User: A lysine stands on a loop of my target, the molybdopterin synthase sulfur carrier subunit from Acidobacteriota. How does this antibody Fv meet it and the surrounding surface?

Target: MPASTAKENIEIDLLFFGATADISGVRRVKRRVSPEIKVSKMLEQVLGEYPKLSTLKLLVSLNREYSTGHEIIHDNDELAIFTAVSGG

Starting Fv: VH: QVQLVQSGAEVKKPGSSVKVSCKASGGTLSGTPVSWVRQAPGQGLEWMGWIYPNTGNTNYAQKFQGRVIITADESSNTAYMELNSLKSEDTAVYYCAKNGGLSMEGGEWTIDYGFEIWGQGTMVTVSS VL: DIVLTQTPLSLPVSLGDQASISCRSSQSILDDDGDNLIHWYLQKPGQSPKLLIYKASERYSGVPDRFSGSGSGTDFTLKISRVEAEDLGVYFCSQLGYDLVYTFGAGTKLELK

Predicted starting complex, target first:
Amino acid sequence: MPASTAKENIEIDLLFFGATADISGVRRVKRRVSPEIKVSKMLEQVLGEYPKLSTLKLLVSLNREYSTGHEIIHDNDELAIFTAVSGG
Amino acid sequence: QVQLVQSGAEVKKPGSSVKVSCKASGGTLSGTPVSWVRQAPGQGLEWMGWIYPNTGNTNYAQKFQGRVIITADESSNTAYMELNSLKSEDTAVYYCAKNGGLSMEGGEWTIDYGFEIWGQGTMVTVSS
Amino acid sequence: DIVLTQTPLSLPVSLGDQASISCRSSQSILDDDGDNLIHWYLQKPGQSPKLLIYKASERYSGVPDRFSGSGSGTDFTLKISRVEAEDLGVYFCSQLGYDLVYTFGAGTKLELK
């Protein structure tokens, strides 16, 4: 096996529900991201990938806990992006 | 605090193209979209389009579709607007503008604060 | 596209007056939670526009409390309770549509009588 890239990048799951899944076109996707990325920074990257999410008020959870945005994301974490007024 | 600094004034002939730059300083261009808004002399504001610098995703106003190209270069922290096939009615001040960063209110995240940060404007004059 | 109609186009005032500027949209401007996606800017002569009010009624940081925004659906109002000299200039409303297209009203010039 080649040397691990875990020190540079981690792999996380992005989860989308209801309206956010309709926009993203997926319910779950894996992403390789920088280590020690904060939730708020990861959300910025998600909005750049799926710009129509910017028209919604978003709820964000990290590993099933509502996020303050300050949390550091770790390898194999789950980041869920959804709305309170869900059609799904 | 982010500031947007635009390239200098330009004088162009009809049928030519112009490319205006918008450099962020004191912060990153990434994180929220960059829009281009123009204002003809004595007239109102007209939104042209936006770009998310980190992905290159764009959206253009119908009026400018096919004539405007908005790009960004994260390595130089700069966005660009190119307007092709210039006409005299394209004479205007061109602004870059940026939405504010993410905020959380009552547990909900939003980016829709309107245009919080504006460049100083670039006068483009199209005359024969 | 959503059309924003501002009235009046010119509003002469004396310092200390109350001023009221209207912005009417051609379609209802509400997000998923029913919040209004209208914003207000002031452009002073020779300057870039500056954000005053977002989401119809929220004052941007540093904006004096004499500025207030109100309205919903299609009818929105910006009020200045007591006009000061630094408030003179052109006021624009704007909105972001569901298609991620921004539009602006034509502007209202607030000027001395």

Reply: That is Lys57, which forms salt bridges with LC Asp31 and LC Asp35. HC and LC mark the antibody's heavy and light chains, unprefixed residues are the target's, and numbering runs sequentially along each chain. In CDR-H3, HC Trp109 lies among Leu43, Val60 and Thr68, while CDR-H2 covers the helical stretch from Leu47 to Pro51. Every structure and outcome here is computed, so however believable a binding effect sounds, it remains unmeasured. Each round is compared with the template, the best design so far.

User: What happens with HC Y52T and HC L102F?

Reply: The pair underperforms badly in silico. In the template, HC Tyr52 rests on Leu47, Gly48 and Pro51, and HC Leu102 on Leu43, Glu44 and Leu47. The variant has no reliable pose, so lost ring contact and crowding by phenylalanine are both only guesses.

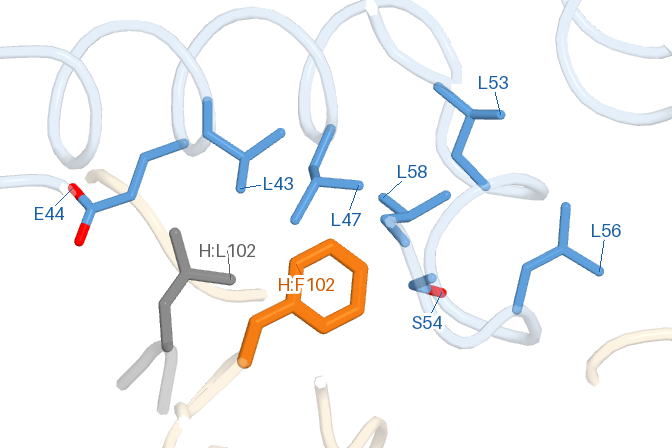
HC L102F near Leu43, Glu44 and Leu47, with the variant laid onto the earlier pose, the old side chain gray, the new one orange and target residues blue. These views use one predicted model apiece and draw its polar contacts as dashes; a bond that most other predictions lack is treated as absent in the text.

User: And HC Y113L?

Reply: It outperforms the start in silico and becomes the template. The tyrosine has no consistent target contact, whereas leucine grazes Ser54 and Thr55. HC Tyr52 gains a hydrogen bond to Ser54, though LC Asp31 loses its salt bridge and LC Leu100 leaves Thr55. The smaller side chain may let the loops settle differently.

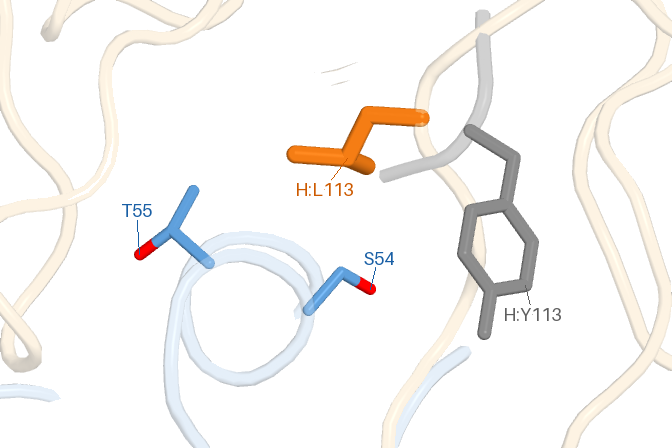
HC Y113L beside Ser54 and Thr55, with the old binder laid onto the new pose.

User: What about HC Y52S with HC M104L?

Reply: In silico, this underperforms by a wide margin. No dependable pose emerges. HC Met104 only brushes Ser67 and Thr68 in the template, so the likelier cost is the tyrosine, whose reach across Leu47, Gly48 and Pro51 serine cannot match.

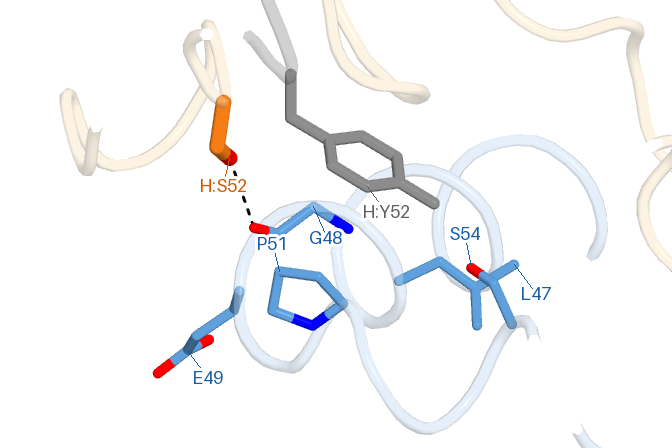
HC Y52S with Leu47, Gly48, Pro51 and Ser54.

User: How do HC Y52W and LC D32L fare?

Reply: Together they outperform the template in silico, and both carry forward. Tryptophan keeps the tyrosine's packing and trades its hydrogen bond to Ser54 for packing there, while HC Trp50 leaves Pro51. LC Leu32 stays against Leu56 but lacks the aspartate's bond to the Lys57 backbone. A broader ring and a nonpolar partner for Leu56 could each help.

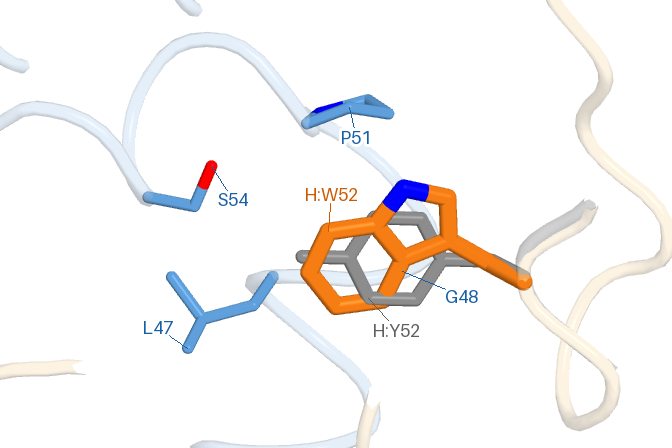
HC Y52W against Leu47, Gly48, Pro51 and Ser54.

User: What do HC M104Y and HC W109F do?

Reply: This variant outperforms in silico and takes over as the template. HC Tyr104 leans on Thr68, which methionine hardly reaches. HC Phe109 keeps Leu43, Val60, Thr68, Gly69 and the main-chain hydrogen bond with Leu58, exchanging packing on Leu58 for Ser67. The smaller ring may fit better, but this round cannot separate the mutations.

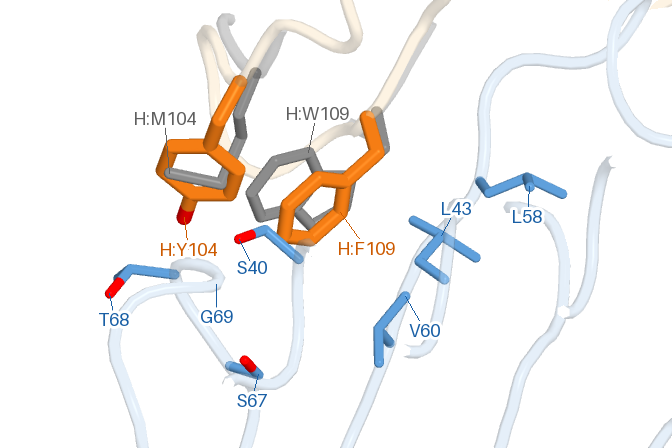
HC W109F and HC M104Y near Leu43, Val60, Ser67 and Thr68.

User: Suppose we make HC F109R and LC D33S.

Reply: The result underperforms heavily in silico. Arginine retains Leu43 and the Leu58 bond, and hydrogen-bonds to the backbone of Ser67 and Thr68, but abandons Val60 and Gly69. LC Ser33 loses the aspartate's hold on Lys57 and merely skims Thr55 and Leu56. Putting a charge in a greasy pocket and removing one beside the lysine are both plausible costs.

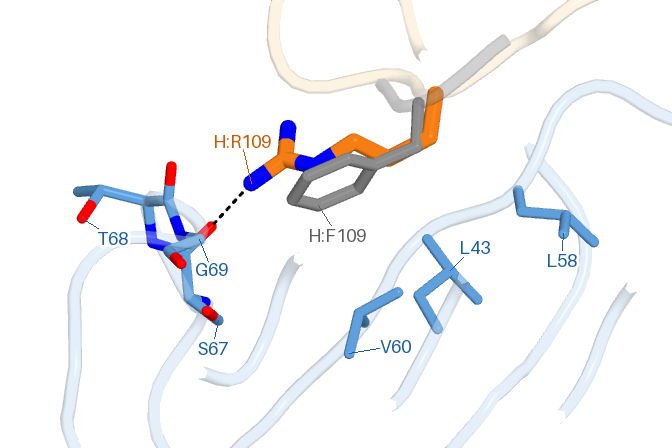
HC F109R among Leu43, Leu58, Val60, Ser67 and Thr68.

User: How about HC N57Y plus HC L102V?

Reply: They underperform the template sharply in silico. HC Asn57 hydrogen-bonds to the backbone of Gly48 and Glu49, and tyrosine replaces that with contact on Pro51. The shorter valine keeps Leu43 and Glu44 but misses Ser40. Backbone bonds from HC Asn54 and LC Asp33 also vanish, so lost polar anchoring may contribute.

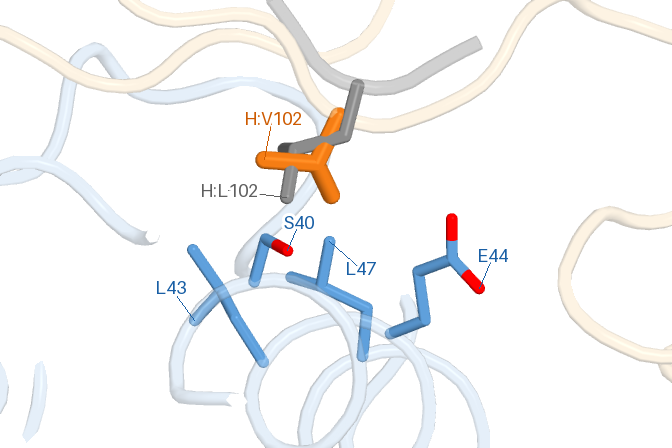
HC L102V beside Ser40, Leu43, Glu44 and Leu47.

User: What comes of HC N54S with HC L113R?

Reply: That combination underperforms in silico. Serine loses the asparagine's bond to the Glu44 backbone and only grazes Gly48. Arginine finds no stable partner, whereas leucine sits on Ser54 and Thr55. Either loss could be responsible.

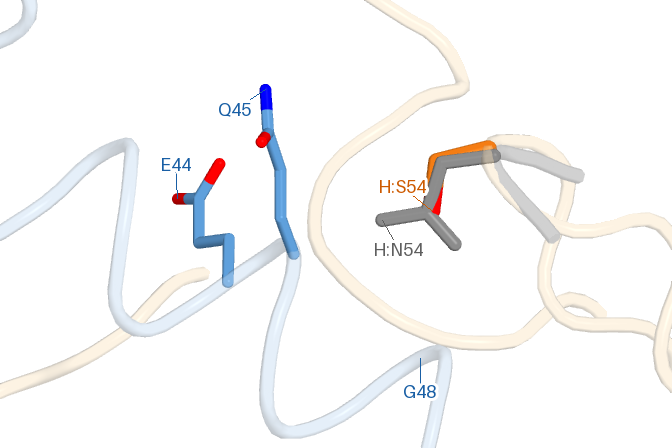
HC N54S near Glu44, Gln45 and Gly48.

User: And HC L102F together with HC F109D?

Reply: Here the design underperforms severely in silico. It yields no trustworthy pose. Both template residues touch Leu43, so a bulkier ring at one position and a carboxylate at the other probably disrupt the same hydrophobic patch.

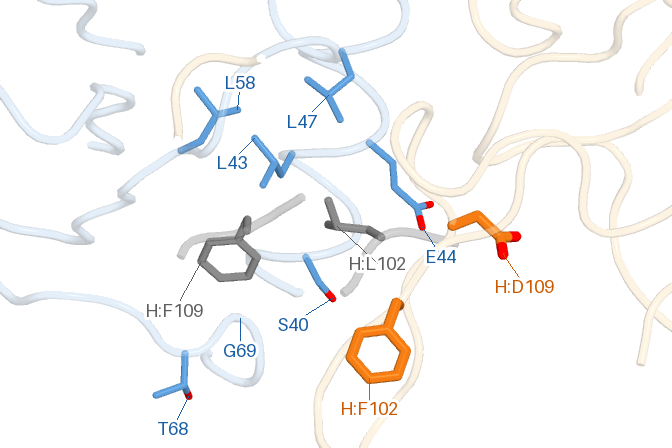
HC F109D and HC L102F near Leu43, Leu58 and Thr68, with the variant laid onto the earlier pose.

User: What is the effect of HC T55V and HC Y104L?

Reply: The variant runs about level in silico, and the template stays. Valine still touches Gly48 but loses threonine's bond to its backbone and the contact with Glu49. Leucine takes tyrosine's place on Thr68. Unless the effects cancel, neither that hydroxyl nor that ring seems essential.

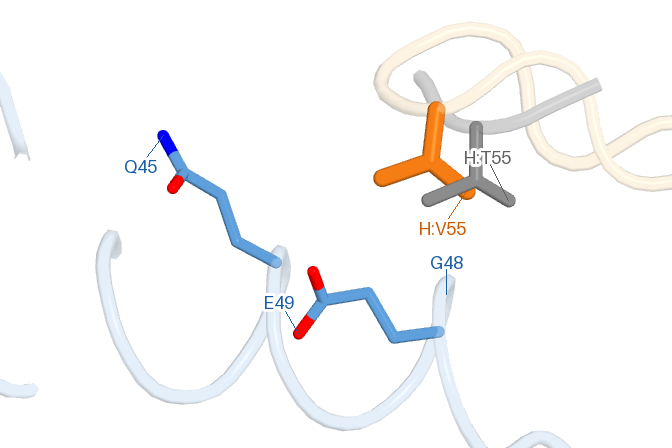
HC T55V beside Gln45, Gly48 and Glu49.

User: What about HC G107F alone?

Reply: It underperforms in silico. Glycine lies just within reach of Leu58 and Leu59, while phenylalanine spreads onto Tyr66, Ser67 and Thr68, and HC Ile111 shifts from Leu47 to Ser54. The added contact does not explain the decline; perhaps the loop needs glycine's flexibility.

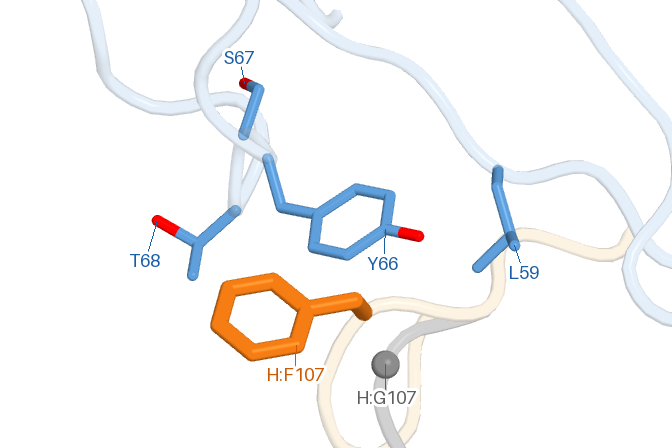
HC G107F with Leu59, Tyr66, Ser67 and Thr68.

User: And HC T55A with HC G107Y?

Reply: In silico, the pair underperforms by a long way. Tyrosine reaches Tyr66, Ser67 and Thr68, as phenylalanine does. Alanine keeps Gly48 but loses the backbone bond and Glu49. Valine gives up the same interactions without evident harm, so replacing the glycine is the stronger suspect, though alanine's smaller size may matter.

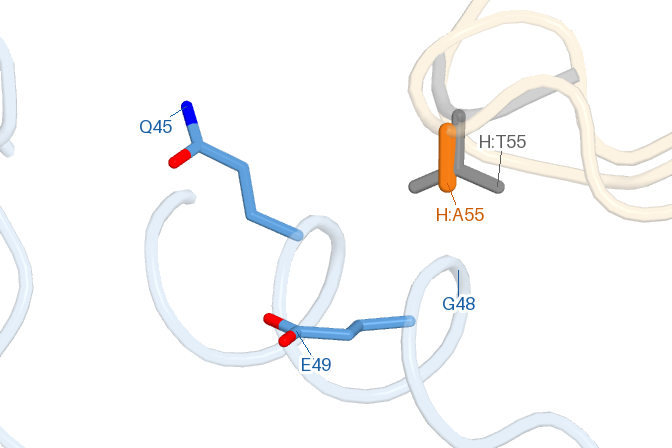
HC T55A near Gln45, Gly48 and Glu49.

User: How do HC L102P and LC L32I compare?

Reply: They underperform the template in silico. Isoleucine keeps leucine's contact with Leu56, but proline holds only Glu44, releasing Ser40 and Leu43. HC Tyr104 moves onto Leu43 and Gly69, and HC Phe109 loses Val60, Ser67 and Thr68. Proline may be reshaping CDR-H3.

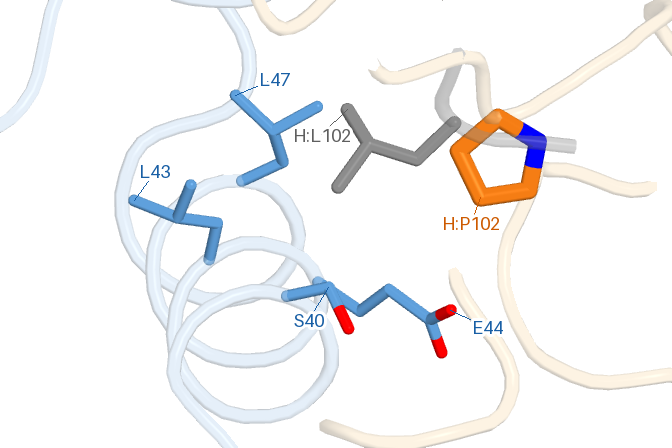
HC L102P beside Ser40, Leu43, Glu44 and Leu47.

User: What does HC Y104R do?

Reply: It roughly ties in silico, leaving the template in place. Arginine lies against Thr68 as tyrosine does, while HC Glu108 gains Leu59 and HC Phe109 loses Ser67. The position appears exposed enough to accept a charge.

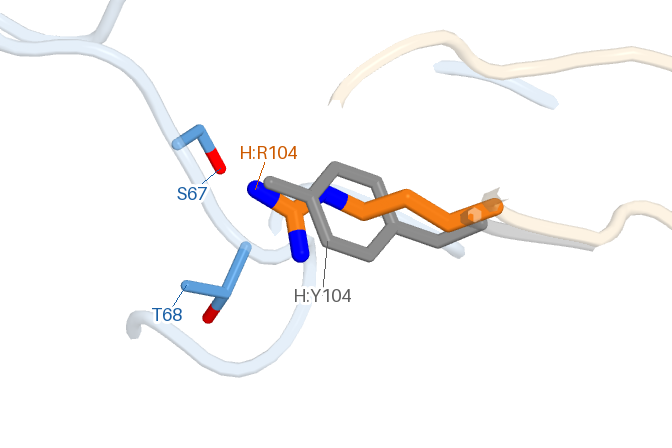
HC Y104R next to Ser67 and Thr68.

User: What if we combine HC W52Y and LC L100V?

Reply: This underperforms dramatically in silico. Tyrosine keeps Leu47, Gly48 and Pro51 but misses Ser54, and HC Asn57 loses its bond to Glu49. LC Val100 touches Pro51 and Lys52, just as leucine does. These modest changes hardly explain so large a drop, although shrinking side chains on both sides of Pro51 may loosen the fit.

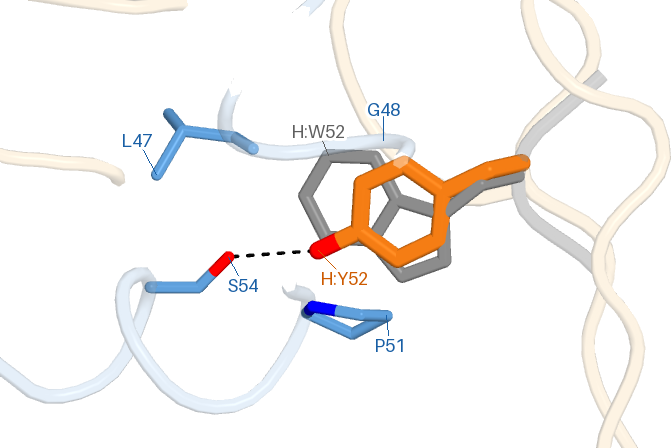
HC W52Y against Leu47, Gly48, Pro51 and Ser54.

User: And HC F109W on its own?

Reply: Tryptophan underperforms phenylalanine in silico. It keeps the main-chain bond with Leu58 and adds packing on Ser40 and Leu58, but loses Ser67, and HC Leu102 comes off Ser40. The larger ring may crowd its neighbor. This isolated reversal suggests that phenylalanine contributes to the earlier gain from HC M104Y with HC W109F.

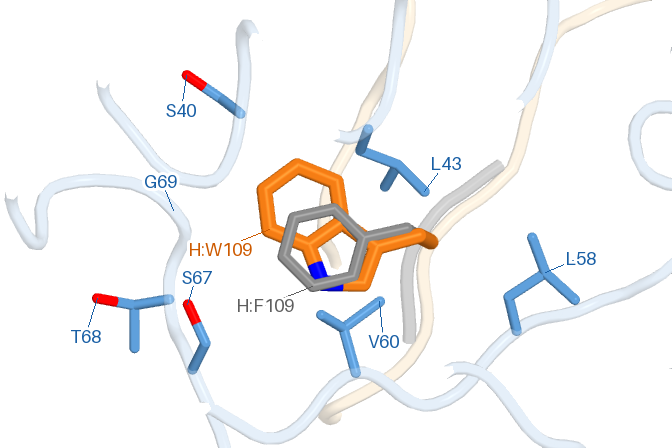
HC F109W among Ser40, Leu43, Leu58, Val60 and Thr68.

User: Which design comes out best overall?

Reply: It is the template carrying HC Y52W, HC M104Y, HC W109F, HC Y113L and LC D32L. It far outperforms the start in silico, with a confidently predicted interface.

Final Fv: VH: QVQLVQSGAEVKKPGSSVKVSCKASGGTLSGTPVSWVRQAPGQGLEWMGWIWPNTGNTNYAQKFQGRVIITADESSNTAYMELNSLKSEDTAVYYCAKNGGLSYEGGEFTIDLGFEIWGQGTMVTVSS VL: DIVLTQTPLSLPVSLGDQASISCRSSQSILDLDGDNLIHWYLQKPGQSPKLLIYKASERYSGVPDRFSGSGSGTDFTLKISRVEAEDLGVYFCSQLGYDLVYTFGAGTKLELK

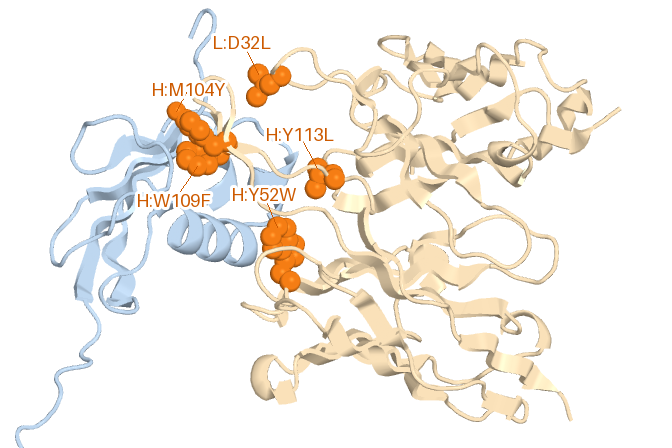
The whole final complex, with the target pale blue, the binder pale orange and side chains that differ from the start as orange spheres.

User: So what does this target want from a binder?

Reply: The predictions favor a hydrophobic CDR-H3 core: phenylalanine at HC 109 against Leu43 and Val60, with its main chain bonded to Leu58, and leucine at HC 102 alongside. They also favor leucine over tyrosine at HC 113, by Ser54 and Thr55, and glycine over an aromatic ring at HC 107.

Other preferences are less certain because they rest on paired mutations or modelled contacts. Around Pro51, the best design uses tryptophan at HC 52 and leucine at LC 100, with asparagines at HC 54 and HC 57 bonding to the target's backbone. Leucine at LC 32 meets Leu56, and aspartates at LC 33 and LC 35 hold Lys57. HC 104 accepts tyrosine, leucine or arginine, and HC 55 appears to tolerate valine.

The predictions argue against small residues at HC 52, charge at HC 109, and replacing the leucine at HC 102, although those variants all carry a second mutation. Extra bulk at HC 107 or HC 109 underperforms in silico even by itself, despite reaching more of the target.